# Substitutions in an antibody Fv against arsenate reductase

Target, arsenate reductase: MTDLTLYHNPRCSKSRGALELLQAQGLTPIVVRYLETPLDAAQLKALLGKLQISARQLLRTGEEEYKTLNLVDESLSETQLIAAIATHPKLMERPILETADKAVIGRPPEKILEILP

Starting Fv, numbered sequentially along each chain: VH: QVQLVQSGAEVKKPGASVKVSCKASGYTFTLYPMHWVRQAPGQGLEWMGYIIPKYNDAEYNQKFKDRVTMTRDTSTSTVYMELSSLRSEDTAVYYCARVNLKQMGFAYWGQGTLVTVSS VL: DVVMTQSPLSLPVTLGQPASISCRSSQSLVNANGDNMLHWFQQRPGQSPRRLIYKASNRDSGVPDRFSGSGSGTDFTLKISRVEAEDVGVYYCSQGYTEPTTFGGGTKVEIK

A model of the two together, with the target as the first chain:
Amino acid sequence: MTDLTLYHNPRCSKSRGALELLQAQGLTPIVVRYLETPLDAAQLKALLGKLQISARQLLRTGEEEYKTLNLVDESLSETQLIAAIATHPKLMERPILETADKAVIGRPPEKILEILP
Amino acid sequence: QVQLVQSGAEVKKPGASVKVSCKASGYTFTLYPMHWVRQAPGQGLEWMGYIIPKYNDAEYNQKFKDRVTMTRDTSTSTVYMELSSLRSEDTAVYYCARVNLKQMGFAYWGQGTLVTVSS
Amino acid sequence: DVVMTQSPLSLPVTLGQPASISCRSSQSLVNANGDNMLHWFQQRPGQSPRRLIYKASNRDSGVPDRFSGSGSGTDFTLKISRVEAEDVGVYYCSQGYTEPTTFGGGTKVEIK
Repeated sequence: MTDLTLYHNPRCSKSRGALELLQAQGLTPIVVRYLETPLDAAQLKALLGKLQISARQLLRTGEEEYKTLNLVDESLSETQLIAAIATHPKLMERPILETADKAVIGRPPEKILEILP
Repeated sequence: QVQLVQSGAEVKKPGASVKVSCKASGYTFTLYPMHWVRQAPGQGLEWMGYIIPKYNDAEYNQKFKDRVTMTRDTSTSTVYMELSSLRSEDTAVYYCARVNLKQMGFAYWGQGTLVTVSS
Repeated sequence: DVVMTQSPLSLPVTLGQPASISCRSSQSLVNANGDNMLHWFQQRPGQSPRRLIYKASNRDSGVPDRFSGSGSGTDFTLKISRVEAEDVGVYYCSQGYTEPTTFGGGTKVEIK
């Protein structure tokens, strides 16, 4: 196993649960606190490619920024949505486990086990 | 061996609440989410949500969000599902279920709890 | 939500004959690992569901080899090569690809 990266929010129980499941498997991921060290647009685009989802599918629609930026607007482009997430990292769904070529959203937490060898 | 043992059948009137328990054994209770699935008579299976027992934190199917509450007691390795404002269409067998590591899918099921809502 | 469509809804089968159950999803169930996140369950009369097949084609421990799963993407099949009396029940497919987890409507297998 080369590198595992967990995009983590320590105040989110799903994110903590995912980390604990990895540790129970004897794995120690690189933990990225994405609210403190946000992903930029290029990093988000790469992550979305690994996740095989659109930026719209990565959005947390319950966040205030979703409303104030009017992200419900279906005419917004993929690039505009990525920029919104990069600027407002609370908009990004978590946790996310990433390998060199794959990624998965851990909701429920056990889903992070899907991409392990 | 993983075992999930549920509380007994319940008969309730419309408007009441019901609280179903699921006692887990044979694994580290706090590590794995516990899911709830229901089945109305003669109908298919419907996912209701899950609880993360360590944090007493739950995610609910939007259909039930305003009426369902999931909790747990770590000292007895038991999860609870409470459904309020019961209607006749809530008559169903309620199951707790857990996924298997890496295989995924619900490998472990409780025996089911029949909840009958009748006037 | 991912819609899971099973056919047939009712499947009367002569004892010893094959049975085949179809399950279709409204979107691909292939995850980033290349696994089809489609599972099959058997529910005998009066019992809890029992997982038979996980990830489309992998037989669960203790499941007889007369049960097999196949398919990929959006189209999946459960086959019973020779139906036995104990196989009576309702069979469900389920997707574990995305929340909410959804189930097919079920296929009732009966001995005619």

All structures and effects described here are model predictions, and none has been tested experimentally.

## CDR-H2 and CDR-H3

The first step was VH Tyr55→Pro. The tyrosine lay against target Ser13 and Arg16 and hydrogen-bonded to Glu20. The predictions suggested that this left affinity far lower. No reliable binding arrangement emerged, perhaps because proline lacks tyrosine's reach and hydroxyl and also constrains the backbone.

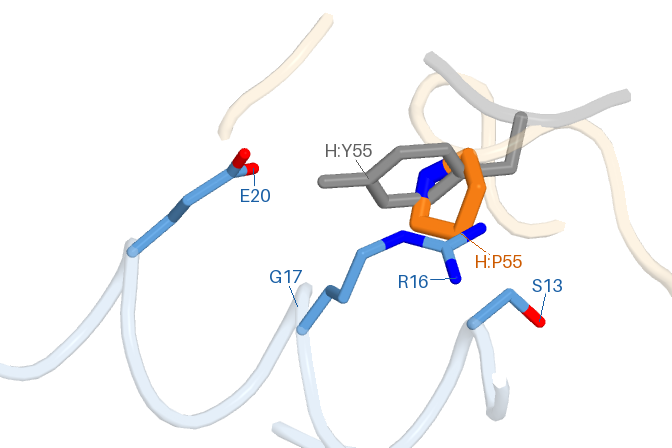
VH Tyr55→Pro, overlaid on the earlier pose near Ser13, Arg16 and Glu20, with the old side chain gray, the new one orange and target residues blue. Only one of the repeated predictions is pictured each time, with dashes for its possible hydrogen bonds; the text goes by what most predictions agree on, which may be fewer bonds.

VH Tyr50→Trp replaced a ring resting on target Lys14, Pro108 and Pro109. With it installed, the Fv was predicted to be a far inferior binder. Tryptophan kept those partners and added Arg107, but CDR-H1 lost contacts with target Leu21 and Ala24. The larger ring may have shifted how the Fv sat.

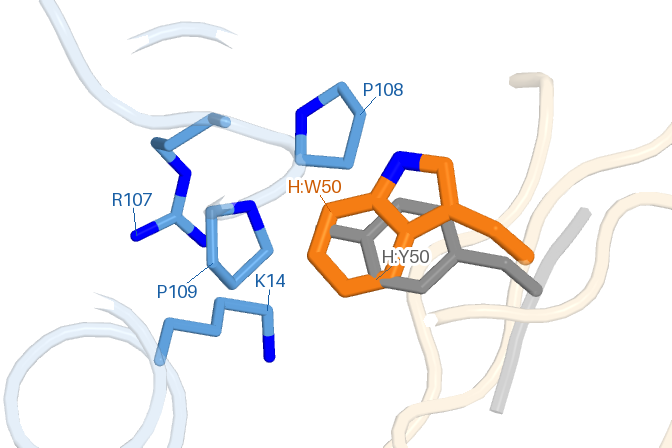
VH Tyr50→Trp with target Lys14, Arg107, Pro108 and Pro109.

VH Tyr55→Ser revisited the ring beside target Ser13, Arg16 and Glu20. Modelled engagement was impaired. Serine only grazed Ser13 and Arg16 and made no bond to Glu20, so a hydroxyl apparently needed the long aromatic side chain to carry it there.

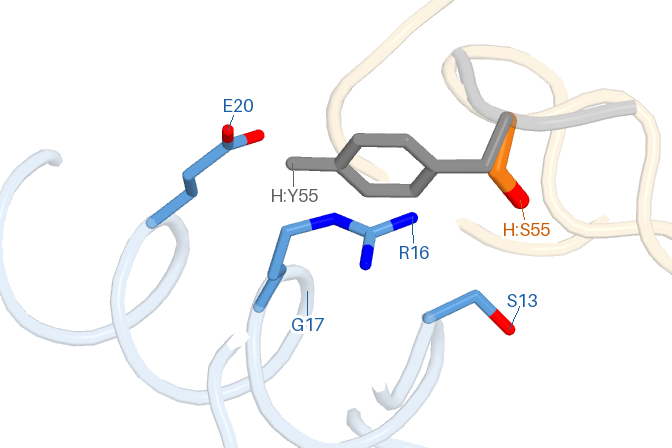
VH Tyr55→Ser with target Ser13, Arg16 and Glu20.

VH Val99→Thr altered a CDR-H3 residue that pressed against target Glu110. Predicted affinity declined from that of the template, the best design so far. Threonine hydrogen-bonded to Glu110, but the CDR-H1 contacts with target Leu21 and Ala24 disappeared. The new bond may not have repaid the cost of taking a polar group out of water.

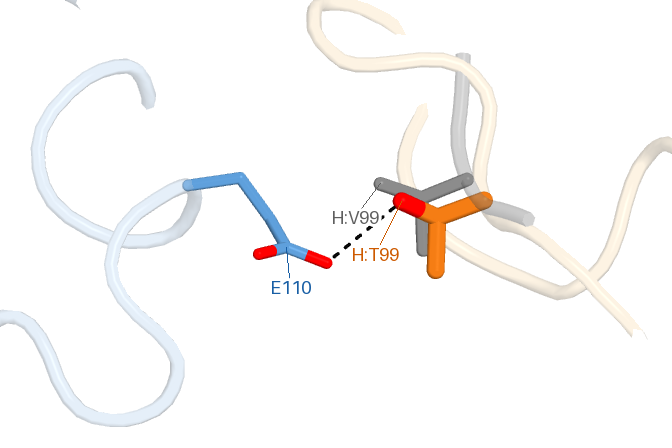
VH Val99→Thr with target Glu110.

VH Tyr50→Gln put a flexible amide in place of the ring on target Lys14, Pro108 and Pro109. What this did, basically, was sharply reduce predicted binding. The complex could not be modelled with confidence. Together with the tryptophan result, this suggested that the site needed a ring of about tyrosine's size.

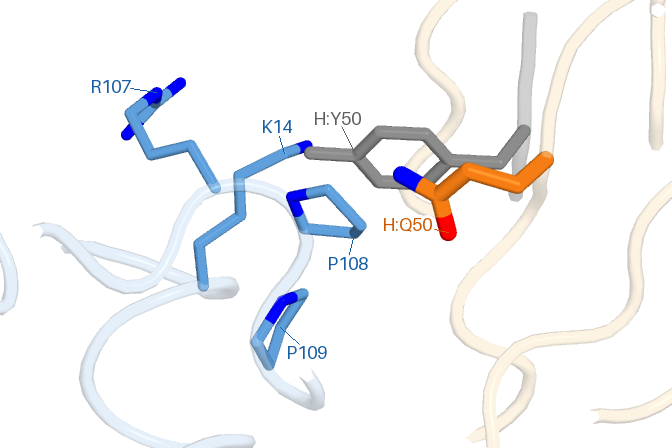
VH Tyr50→Gln with target Lys14, Arg107, Pro108 and Pro109.

## CDR-L1

VL Ala32→Ser changed a residue that only brushed target Lys50, Gln52, Lys102, Ala103 and Ile115. It seemed to leave computed affinity higher, and the variant became the template. Serine hydrogen-bonded to the backbone of Lys50 and Ala103, probably anchoring the loop with little added bulk.

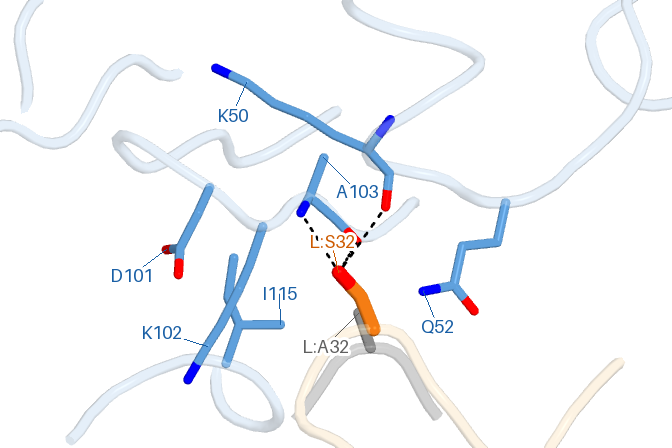
VL Ala32→Ser with target Lys50, Gln52, Lys102 and Ala103.

VL Ser32→Arg then replaced the hydroxyl bonded to target Lys50 and Ala103. With arginine installed, the Fv was expected to be a much poorer binder. It bonded to the backbone of Lys50 and Asp101 and leaned on Gln52 and Lys102, but lost the Ala103 bond. A long cation plausibly fitted badly between lysines.

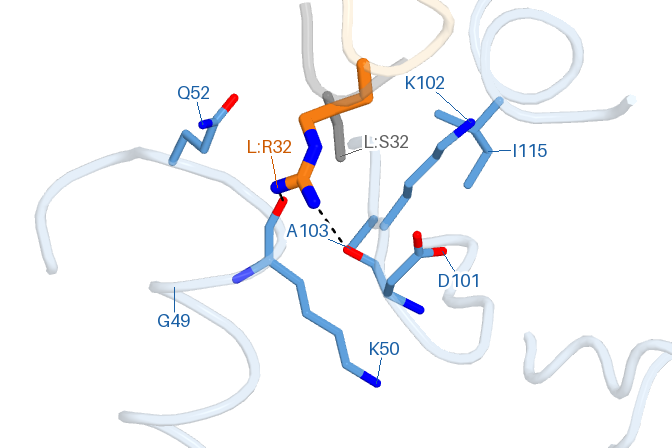
VL Ser32→Arg with target Lys50, Asp101, Lys102 and Ala103.

In the next step, VL Asn31→Arg exchanged an amide that hydrogen-bonded to target Glu114. Predicted engagement was severely impaired. Arginine formed a salt bridge with Glu114 but also brought its positive charge close to target Lys111. VL Ser32 and Asn33 lost their bonds to target Ala103 and Lys102, respectively, so repulsion and loop disturbance likely outweighed the salt bridge.

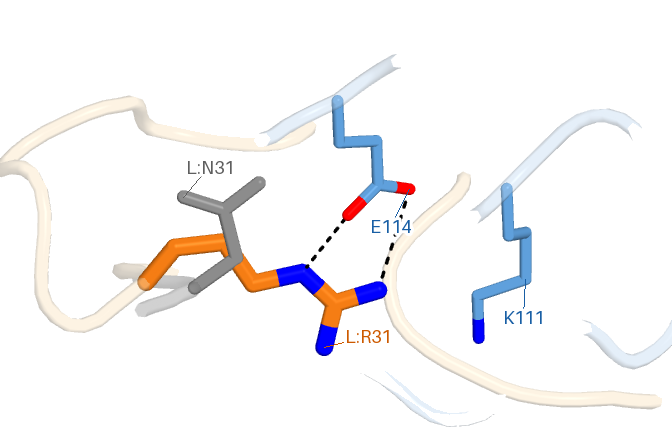
VL Asn31→Arg with target Lys111 and Glu114.

## CDR-H1 and CDR-L3

VH Leu31→Ile reshaped a side chain lying along target Glu20, Leu21 and Ala24. Computed affinity showed no real departure from the template, which was retained. Isoleucine touched only Leu21, suggesting that the exact fit to this stretch of helix mattered little.

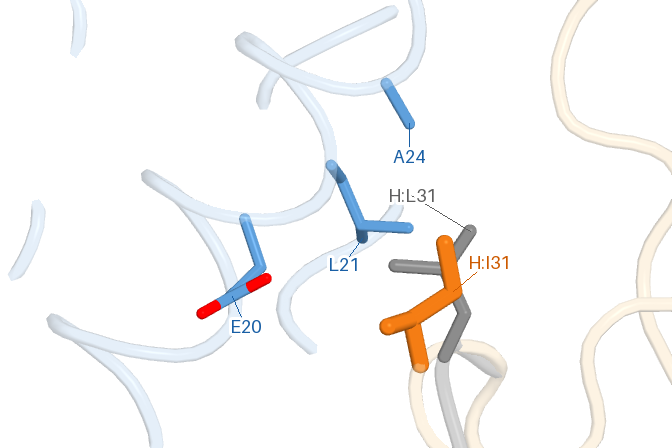
VH Leu31→Ile with target Glu20, Leu21 and Ala24.

VL Gly96→Asp added a side chain where the backbone hydrogen-bonded to target Lys111. In essence, it boosted predicted binding, and it joined VL Ser32 in the template. The backbone bond persisted and VL Ser32 gained contact with target Lys102, while VH Tyr32 and Met104 lost touch with target Leu21 and Glu114, respectively. These contacts did not explain the gain, though longer-range attraction to Lys111 may have contributed.

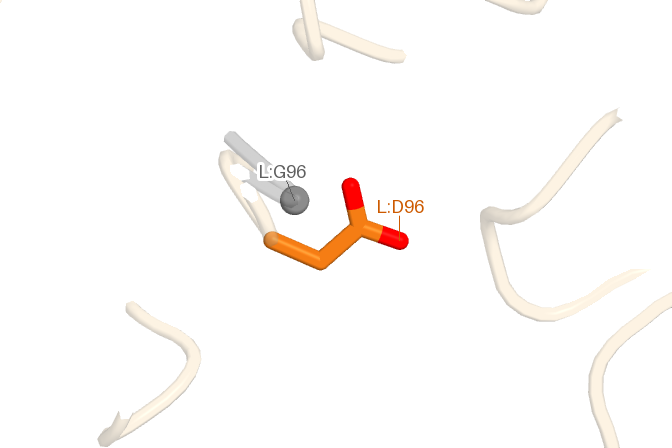
VL Gly96→Asp, with no target residue near enough to draw.

## Around target Lys14 and Lys102

VH Ala58→Trp enlarged a residue that scarcely reached target Lys14. Modelled affinity appeared to end up lower. The new residue bonded to Lys14 through its backbone, while VH Ile52 lost contact with target Ser13 and VL Ser32 lost its bond to target Lys50. The ring seemingly disturbed the fit without finding a partner of its own.

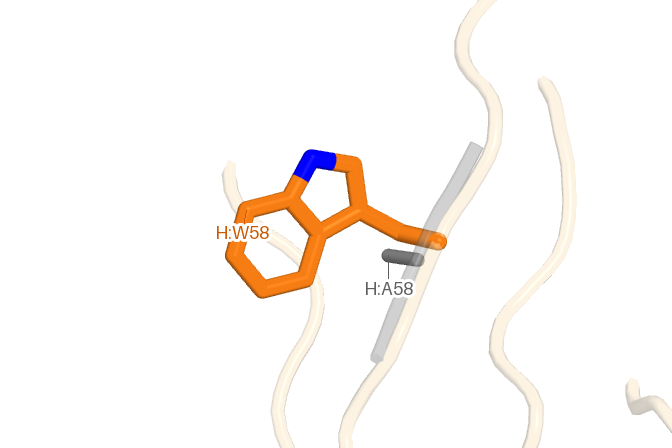
VH Ala58→Trp, with no target residue near enough to draw.

VH Ile52→Arg replaced a hydrophobic side chain nestled against target Ser13, Lys14 and Pro109. The resulting Fv was predicted to be a far weaker binder. No dependable structure of the complex was obtained. Arginine probably sacrificed compact packing while placing a positive charge beside Lys14.

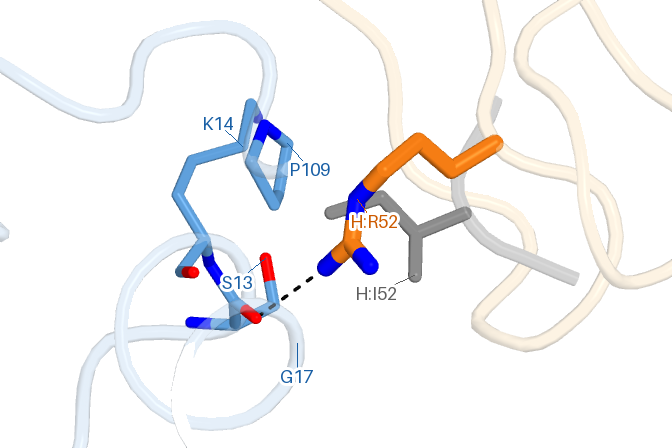
VH Ile52→Arg with target Ser13, Lys14 and Pro109.

VL Ser32→Tyr swapped out the serine that bonded to target Lys50 and Ala103 and touched Lys102. Expected engagement was greatly impaired. Tyrosine spread over target Gln52, Lys102, Val104 and Ile115 and made a backbone bond to Gln52, but both of serine's bonds vanished. VH Leu101, VH Met104 and VL Asn33 also lost contacts. As with arginine, extra bulk seemed a poor trade for a well-placed small hydroxyl.

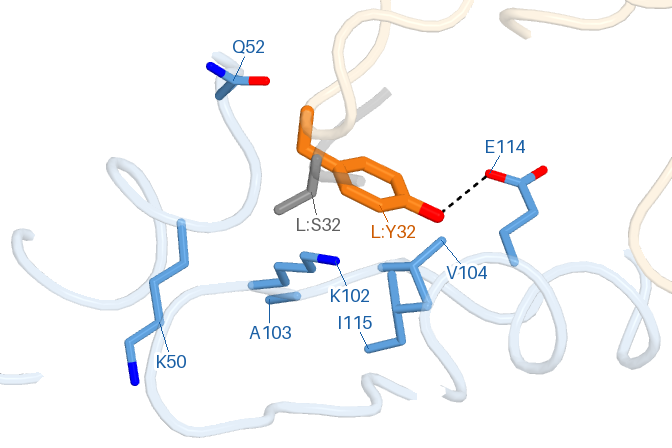
VL Ser32→Tyr with target Gln52, Lys102, Val104 and Ile115.

## CDR-L3 and CDR-H2

VL Pro100→His changed a residue with no lasting target contact. Predicted affinity improved on the template, and the substitution was carried forward. Histidine made no consistent contact either, but neighbouring VL Glu99 gained a salt bridge with target Arg107, while VH Glu59 and Leu101 lost some packing. Removing proline may have let the loop reposition Glu99.

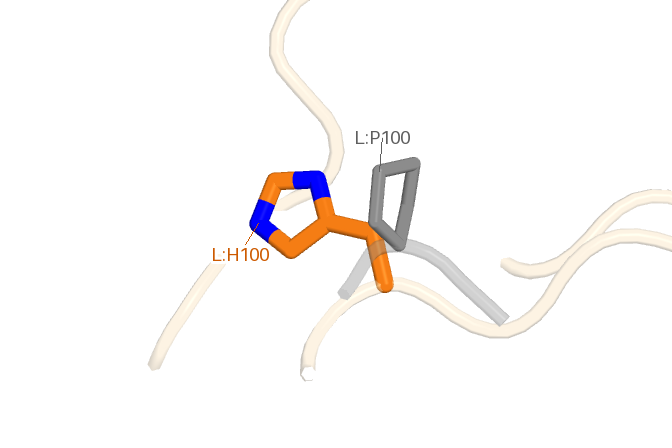
VL Pro100→His, with no target residue near enough to draw.

VH Glu59→Gln neutralized a residue that formed salt bridges with target Lys14 and Arg107. Basically, it left predicted binding about where it was, and the template kept glutamate. Glutamine hydrogen-bonded to both partners and lay against Lys14, which apparently compensated for the missing charge.

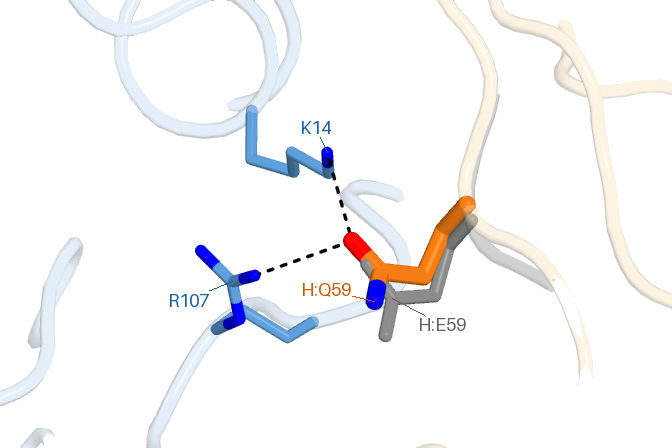
VH Glu59→Gln with target Lys14 and Arg107.

## The resulting interface

The best design combined VL Ala32→Ser, Gly96→Asp and Pro100→His. It was predicted to bind far better than the starting Fv, with a confidently modelled interface.

Its sequences were: VH: QVQLVQSGAEVKKPGASVKVSCKASGYTFTLYPMHWVRQAPGQGLEWMGYIIPKYNDAEYNQKFKDRVTMTRDTSTSTVYMELSSLRSEDTAVYYCARVNLKQMGFAYWGQGTLVTVSS VL: DVVMTQSPLSLPVTLGQPASISCRSSQSLVNSNGDNMLHWFQQRPGQSPRRLIYKASNRDSGVPDRFSGSGSGTDFTLKISRVEAEDVGVYYCSQDYTEHTTFGGGTKVEIK

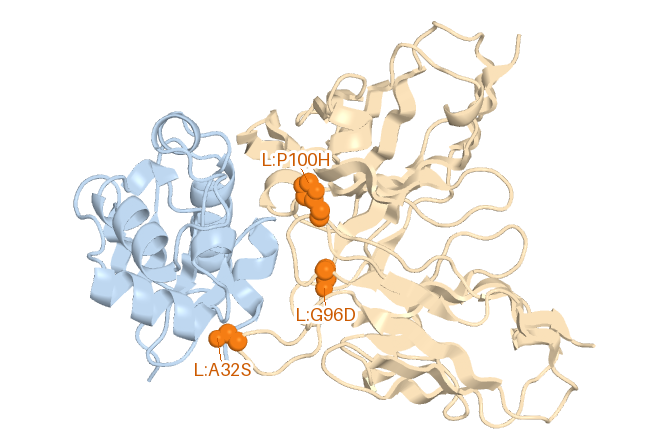
The whole final complex, with the target pale blue, the Fv pale orange and side chains that differ from the start as orange spheres.

## What the predictions favor

On VH, the predictions favored tyrosine at 50 against target Lys14 and Pro108, isoleucine at 52 beside Pro109, tyrosine at 55 reaching Glu20, and nonpolar valine at 99 against Glu110. VH 31 accepted leucine or isoleucine, and VH 59 accepted glutamate or glutamine. VH His35, Lys54 and Asp57 supplied polar contacts to target Glu110, Glu20 and Lys14, respectively, but were never varied.

On VL, they favored a small hydroxyl at 32 for the target backbone at Lys50 and Ala103, and a neutral amide at 31 for Glu114. Aspartate at 96 and histidine at 100 appeared to help indirectly, the latter perhaps by letting VL Glu99 pair with target Arg107.

They disfavored arginine near the target's lysines, extra bulk at VH 50, VH 58 or VL 32, and loss of either CDR-H2 tyrosine. A new hydrogen bond or salt bridge was no guarantee of better predicted binding when established contacts gave way.